The starting design was an antibody Fv against a DUF3833 family protein from Sphingomonas, with acidic side chains facing the target's lysines and arginines. All structures and outcomes here were computed, not measured, and real binding may differ.

Target: MRQIFATSALVALAGCTEVQLPATATASLDPIAFFTGSSHGDGQFHEVLSSPHGVQVDSSGRRLPDGGLLLTQRIAEEGKAPRTREWIMRPAGPGRFTGSLTEAVGPVELTVEGPRAEVRYAMKKGLKVTQELALQPDGMTVLNHLEVHKLGLRVAWLDETIRKERR

Starting design: VH: EVQLVQSGAEVKKPGSSVKVSCKASGYTFTLEGFNWVRQAPGQGLEWMGEIDEFFGSTFYAQKFQGRVTITADKSTSTAYMELSSLRSEDTAVYYCARDDGFLSPGDFFFYWGQGTTVTVSS VL: DIQMTQSPSSLSASVGDRVTITCRISENSDLGLAWYQQKPGKAPKLLIYAAKNLVDGVPSRFSGSGSGTDFTLTISSLQPEDFATYYCQHAYDNRITFGQGTKLEIK

Predicted structure:
């Protein structure tokens, strides 16, 4: 009965252990193109020792003459006064962008790898921020996972869905 | 809604100490500190110091170093500012203040307590 | 120590006037510069943070501008409720300092 065991069980288990992306090509994330125009984000913000709360982000991106982007954002956190945030990003080599951000101390760096991007910057008082962006198959949605660390400990994180608006 | 409620007015003699409380309600500020700012009669605003509630780290303005002690009680969401060796020039309104969120590049005081008048007289 | 100087220290103006108040600071304050309004007997109220960002609910006649060490608060058309004392603040790297204030009075 080695035939039944070796043929059906091993092939089925071995062949199903690694998930592959669909055969359709996944477009690379072009952060300038995606964020040009209007977009809306909905997310949940988490702090250690606190209950999570809702966050909404309305973004308006305008191209700059050098191929960069000025992204103006209005951030509404549940229970807090809304804030305006400004993000400027400019090309800095293949798949690389550098810029500034309202809350950032020093440069903001964005690196693209296929449909994903990583953002890194520092904030006041030794806070370190990372974001993982993932373009979804529809080409109109980006998932954003943001983490804040202090002294090597994760102290806050945000899970956000960003949808590009068609006009 | 976030509120900062301070303890009541105090009259003190020179050489004594005062301890002012500030209770936050509406949510927990684990990433933002409690700040203390004072204003003498007819004068401007003067930052005294800050405590990071989560890590317990304190930062004091040089002018107050050695006389001011800022503490916090996480279980009650209350900060305290104690000023020792009081003098007549310490007569002022004392405010607690906080920023609104972690996505701030600086300490921008969106929330203020109502103020506590401390009068130092003999 | 951070040095901050507001100009002017006092100002008389009429309803409808355009008013500018300046703040000069000894270090770069692009990310840490704020403007507050304070009326007598009241706690200060934040108007503008990080040099140019208007707090939600603050009238659009208020604006902030400038960079580096020189910053400006502008009120495009004064209203009766705008007569108050205005403070700039540097609020960066645990080195929080207020300007000396600008008293805006009705003419």
């Amino acid at each position: 009965m080695r035939q039944i065991f070796a043929t059906s069980a091993l092939v089925a288990l071995a062949g199903c252990t690694e998930v592959q992306l669909p055969a359709t090509a996944t477009a690379s994330l072009d952060p300038i193109a995606f964020f040009t125009g209007s977009s809306h984000g909905d997310g949940q913000f988490h702090e250690v020792l606190s209950s999570p709360h809702g966050v909404q982000v309305d973004s308006s991106g305008r191209r700059l003459p050098d191929g960069g982007l000025l992204l103006t954002q209005r951030i509404a956190e549940e229970g807090k006064a809304p804030r305006t945030r400004e993000w400027i990003m400019r090309p800095a080599g293949p798949g690389r962008f550098t810029g500034s951000l309202t809350e950032a101390v020093g440069p903001v760096e964005l690196t693209v790898e296929g449909p994903r991007a990583e953002v890194r910057y520092a904030m006041k008082k030794g806070l370190k921020v990372t974001q993982e962006l993932a373009l979804q198959p529809d080409g109109m949605t980006v998932l954003n996972h943001l983490e804040v660390h202090k002294l090597g400990l994760r102290v806050a994180w945000l899970d956000e869905t960003i949808r590009k608006e068609r006009r | 809604e976030v509120q900062l409620v301070q303890s009541g007015a105090e009259v003190k003699k020179p050489g004594s100490s005062v301890k002012v409380s500030c209770k936050a309600s509406g949510y927990t500020f684990t990433l933002e500190g409690f700040n203390w700012v004072r204003q003498a009669p007819g004068q401007g605003l003067e930052w005294m110091g800050e405590i990071d509630e989560f890590f317990g780290s304190t930062f004091y303005a040089q002018k107050f170093q050695g006389r001011v002690t800022i503490t916090a009680d996480k279980s009650t969401s209350t900060a305290y500012m104690e000023l020792s060796s009081l003098r007549s020039e310490d007569t002022a309104v004392y405010y607690c203040a906080r920023d609104d969120g972690f996505l701030s590049p600086g300490d921008f005081f969106f929330y203020w307590g109502q103020g506590t008048t401390v009068t130092v007289s003999s | 120590d951070i040095q901050m100087t507001q100009s002017p220290s006092s100002l008389s103006a009429s309803v409808g006037d355009r008013v500018t108040i300046t703040c000069r600071i000894s270090e770069n304050s692009d990310l840490g510069l704020a403007w507050y309004q304070q009326k007598p007997g009241k706690a200060p109220k934040l108007l503008i943070y990080a040099a140019k960002n208007l707090v939600d609910g603050v009238p659009s006649r208020f604006s902030g501008s400038g960079s580096g060490t020189d910053f400006t608060l502008t009120i495009s058309s004064l209203q009766p409720e705008d007569f108050a004392t205005y403070y700039c603040q540097h609020a960066y790297d645990n080195r929080i300092t207020f300007g000396q204030g600008t008293k805006l009075e009705i003419k």

Numbering runs sequentially along each chain. Binder residues are marked heavy or light; all others are the target's.

Heavy E32, E50, D99 and D107 formed salt bridges around target K124 and K125. Heavy F102 rested against F45, M123 and V148, while the light chain reached R74 and E86. Each mutant was compared with the best design so far, the incumbent.

## Mutant 1

The heavy swaps were G to E at position 106, D to S at 107 and Y to S at 111. The glycine's backbone had hydrogen-bonded to K124, the aspartate had bridged K124 and K125, and the tyrosine had grazed G79 through A81.

With these swaps, predicted binding weakened, and the incumbent stayed. Heavy S107 managed only a hydrogen bond to K124, and heavy E32 and D99 lost their bridges to that lysine. Disrupted charge pairing probably contributed.

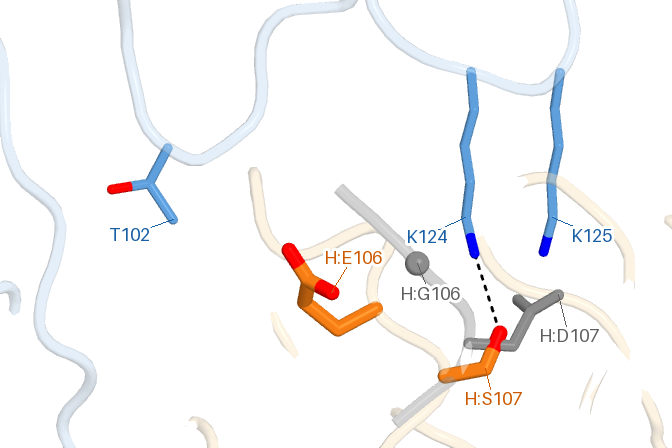
Heavy D107S and G106E near K124 and K125, with old side chains gray, new ones orange and target residues blue. Throughout, dashed lines are the polar contacts of just the one model drawn; the text follows the consensus of the predictions, so the two can differ.

## Mutant 2

This mutant combined T to S at heavy position 28, L to Y at heavy 103 and A to P at light 50. The leucine had leaned on E103; the others made only glancing contact.

It was predicted to bind about as strongly as the incumbent, which remained. Heavy Y103 reached I75, E77 and R85, but heavy Y27 left K80 and light Y49 lost its bond to T84. Gains and losses may have cancelled.

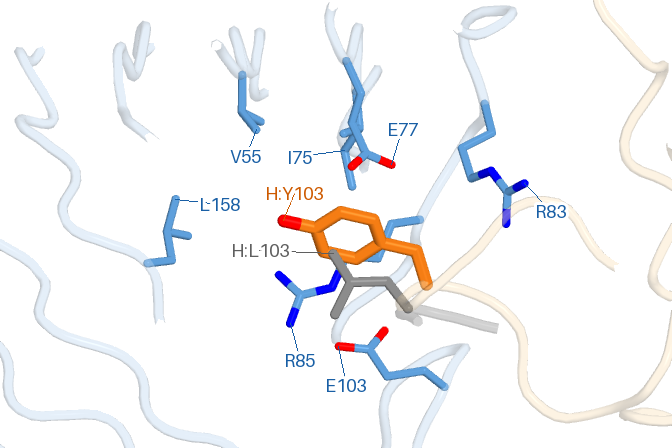
Heavy L103Y among I75, E77, R85 and E103.

## Mutant 3

Next came T to H at heavy position 30 and Y to W at light 92. The threonine had brushed E47, V48 and S50; the tyrosine had touched V105.

This binder was predicted to grip about the same, and neither swap was kept. Heavy H30 gained a backbone hydrogen bond to E47 while light W92 lost V105, perhaps an even trade.

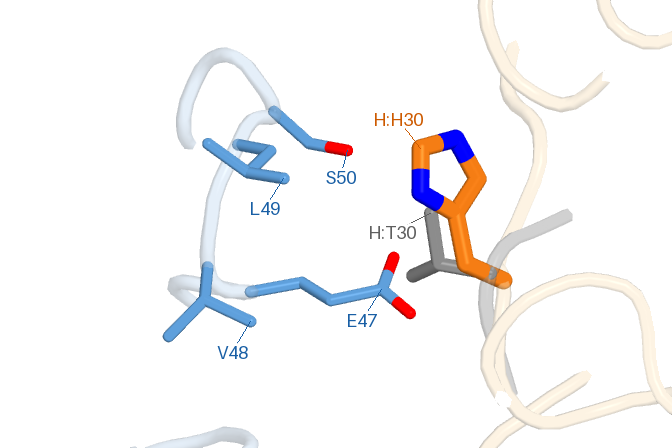
Heavy T30H beside E47, V48 and S50.

## Mutant 4

The heavy chain took F to Y at position 29, S to E at 57 and G to L at 101. Only the glycine had steadily met the target, lightly, at K80 and R83.

Predicted affinity improved, making this the incumbent. In a shifted pose, heavy Y29 settled against F45, E47 and K80 and hydrogen-bonded to E77, while heavy L101 met M123 and L127. The added hydroxyl and hydrophobic contact both plausibly helped, though neither was isolated.

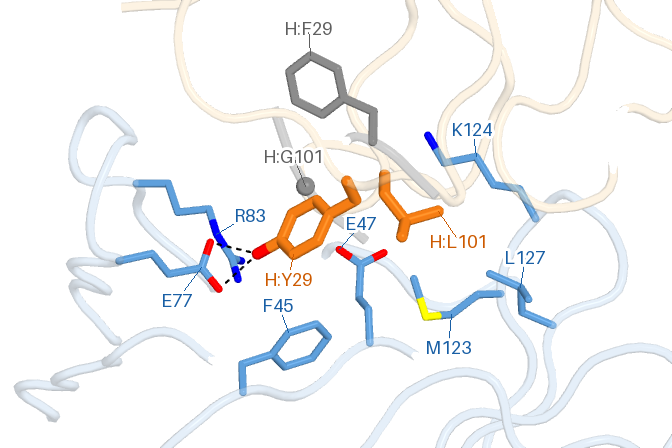
Heavy F29Y and G101L with F45, E77, M123 and L127.

## Mutant 5

A lone swap, L to E at heavy position 101, replaced the side chain lying against M123 and L127.

I'd call it a big loser for predicted binding, and it was dropped. The pose moved, and heavy E101 paired with R83 instead. A salt bridge apparently could not replace coverage of that hydrophobic patch.

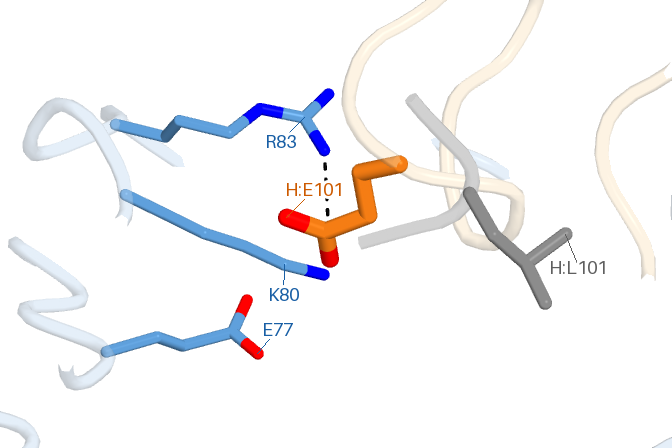
Heavy L101E near R83, with the old binder laid onto the new pose.

## Mutant 6

S to T at heavy position 104 added a methyl group to a residue that had hydrogen-bonded to K124 through both backbone and side chain.

The modelled binder now bound far less readily, so serine stayed. Heavy T104 kept the side-chain bond but lost the backbone one, and heavy L101 slipped off M123. Branching may have distorted a tightly fitted loop.

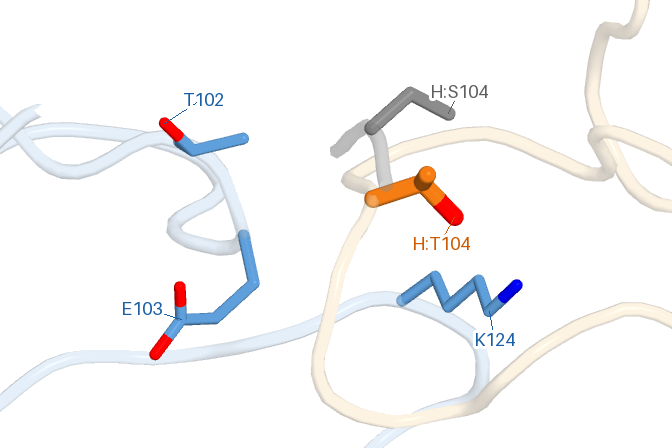
Heavy S104T beside T102, E103 and K124.

## Mutant 7

The heavy swaps were F to Y at position 55 and S to R at 104. The phenylalanine had rested on K150 and V155, and the serine had bonded to K124.

With this pair, predicted binding weakened sharply, and both were discarded. No reliable pose emerged, leaving no contacts to interpret. A bulky positive charge near K124 was a plausible suspect, but the tyrosine could not be cleared.

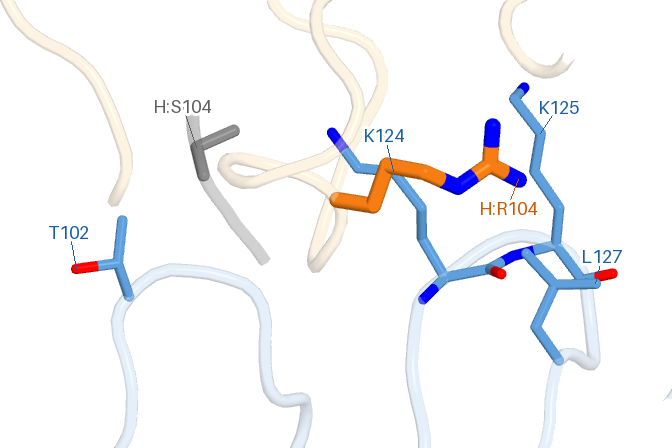
Heavy S104R near K124 and K125, laid onto the earlier design's pose.

## Mutant 8

D to E at heavy position 52 lengthened a side chain that had formed a salt bridge with K150.

This mutant was predicted to bind more strongly, and it became the incumbent. Yet heavy E52 only skimmed K150, while heavy L31 picked up L127. The contacts offered no clear explanation.

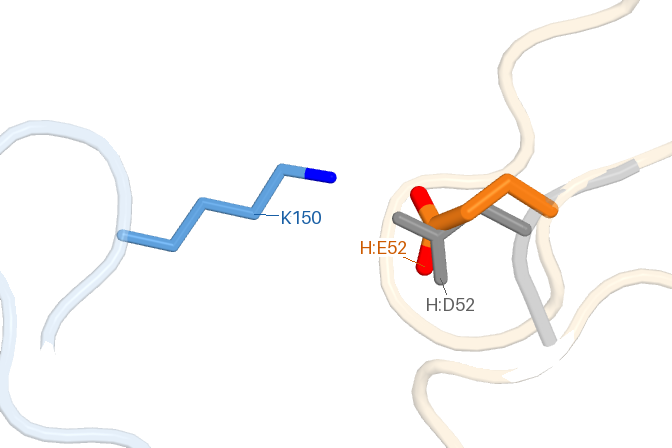
Heavy D52E beside K150.

## Mutant 9

The heavy chain took Y to D at position 27, L to F at 31 and P to H at 105. The tyrosine had contacted E47, H53, G79 and K80; the leucine, L127 and V155; the proline, V105.

This binder was expected to grip far worse and was set aside. Heavy F31 and H105 kept their partners and added others, but heavy D27 held only K80, and heavy D100 lost its bridge to that lysine. Losing the broad aromatic contact was one likely cost.

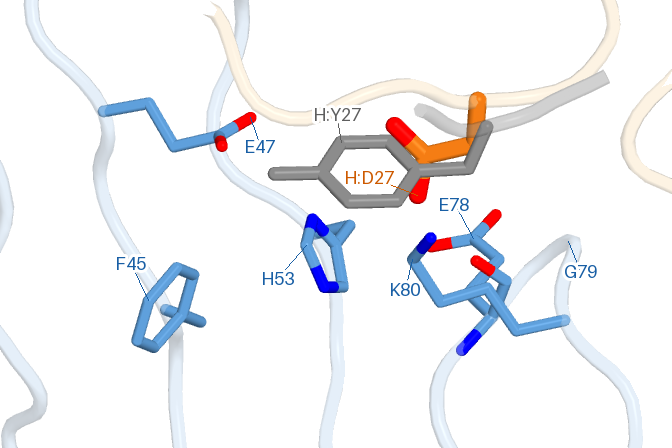
Heavy Y27D near E47, H53, G79 and K80.

## Mutant 10

The heavy swaps were D to Y at position 100, S to G at 104 and F to Y at 110. The aspartate had bridged K80, and both it and the serine had backbone bonds to K124. The phenylalanine had no lasting partner.

Computed affinity improved, giving a new incumbent. Heavy Y100 lay across K80, A81 and R83 and hydrogen-bonded to the A81 backbone. Heavy Y110 also reached A81, and heavy G104 preserved the K124 bond. Wider packing may have outweighed the lost bridge, though no swap earned sole credit.

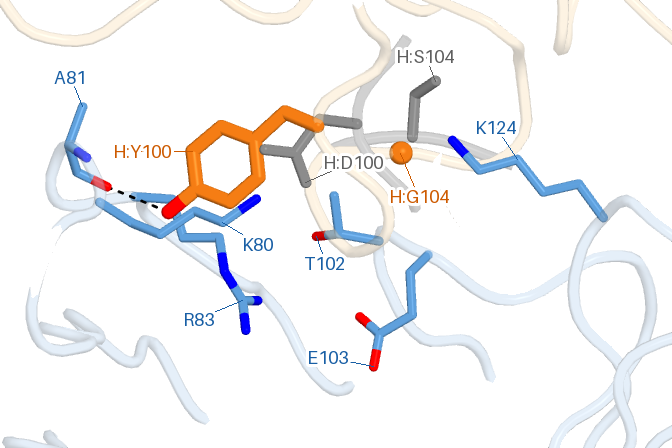
Heavy D100Y and S104G with K80, A81, R83 and K124.

## Mutant 11

Next were heavy Y to L at position 29, F to Y at 54 and Y to V at 100. The first tyrosine had bonded to H53 and E77, the phenylalanine had touched V48 and V155, and the second tyrosine had covered K80, A81 and R83.

I'd call this a loser for predicted binding; the incumbent stood. Heavy L29 lacked those hydrogen bonds, heavy Y54 lost V48, and heavy V100 scarcely reached the target. The smaller aliphatic residues probably could not match tyrosine's reach or hydroxyl.

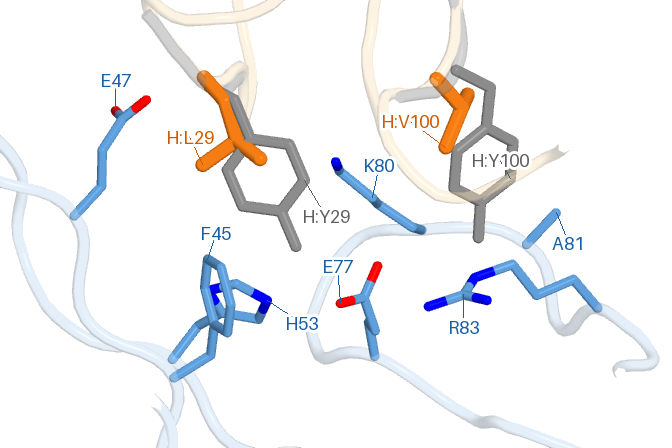
Heavy Y29L and Y100V among H53, E77, K80 and A81.

## Mutant 12

This mutant paired heavy T to S at position 30 with L to E at 103. The threonine had bonded to and nestled against E47; the leucine had grazed R83 and T102.

The modelled binder bound less readily, and both swaps were dropped. Heavy S30 kept the hydrogen bonds but lost the packing, and heavy E103 found no salt bridge. Either the missing methyl or the unpaired charge could have hurt.

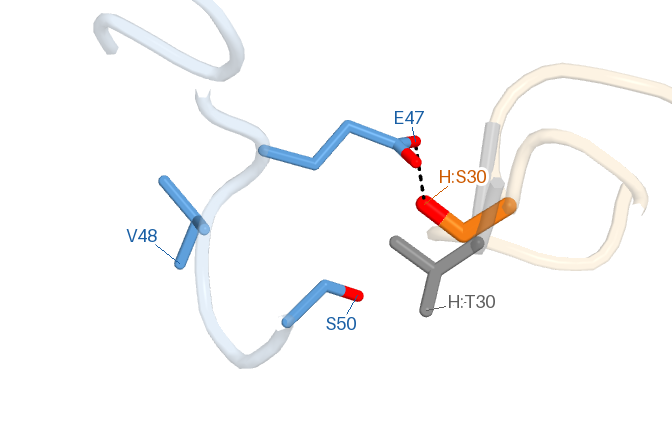
Heavy T30S beside E47, V48 and S50.

## Mutant 13

F to V at heavy position 108 came with N to I at light 53. Neither old residue had a consistent target contact.

With these swaps, predicted binding improved, and both were kept. Light I53 met T84, plausibly suiting its methyl group, and heavy F59 reached K125. Heavy V108 still had no steady partner, so any contribution was probably indirect.

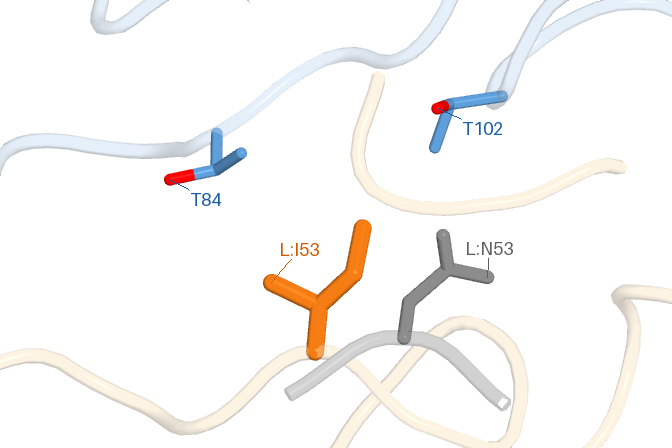
Light N53I near T84 and T102.

## Mutant 14

Y to H at light position 92 shrank the ring that had rested on V105.

The mutant was expected to bind about as strongly as the incumbent, which stayed. Light H92 lost V105 while heavy P105 picked it up, perhaps compensating.

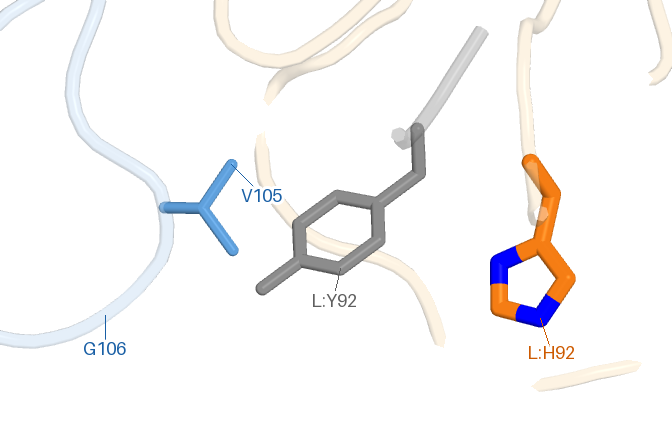
Light Y92H near V105 and G106.

## What the predictions favored

Mutant 13 was the overall best, with a confidently modelled interface and far better predicted binding than the start. It carried heavy Y29, E52, E57, Y100, L101, G104, V108 and Y110, plus light I53.

Final design: VH: EVQLVQSGAEVKKPGSSVKVSCKASGYTYTLEGFNWVRQAPGQGLEWMGEIEEFFGETFYAQKFQGRVTITADKSTSTAYMELSSLRSEDTAVYYCARDYLFLGPGDVFYYWGQGTTVTVSS VL: DIQMTQSPSSLSASVGDRVTITCRISENSDLGLAWYQQKPGKAPKLLIYAAKILVDGVPSRFSGSGSGTDFTLTISSLQPEDFATYYCQHAYDNRITFGQGTKLEIK

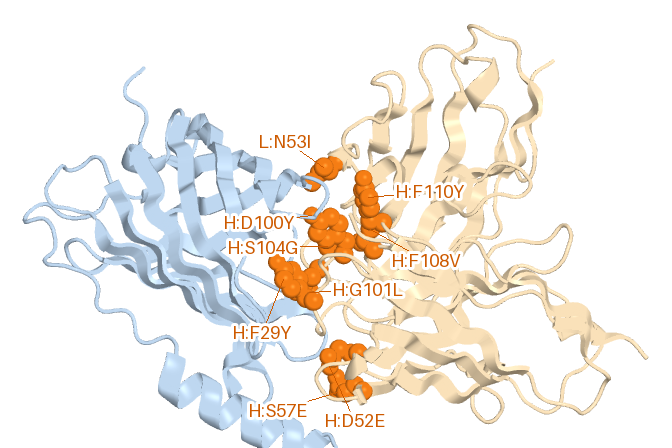
The final complex, target pale blue and binder pale orange, with changed side chains as orange spheres.

The predictions favored aromatic and hydrophobic packing supported by well-placed acids. That meant tyrosines at heavy 27, 29 and 100 around H53 and the E77 to R83 stretch, leucine at heavy 101 against M123, and phenylalanine at heavy 102 against F45. Heavy D99 and D107 served the K124 and K125 pair, heavy E52 and E57 bridged K150, and heavy T30 held E47. Most of these preferences came from grouped swaps or final contacts, so they remained tentative.

Light 92 tolerated other rings. The clearest things to avoid were an acid at heavy 101, even with a salt bridge available, and added bulk at heavy 104, where the predictions favored serine or glycine.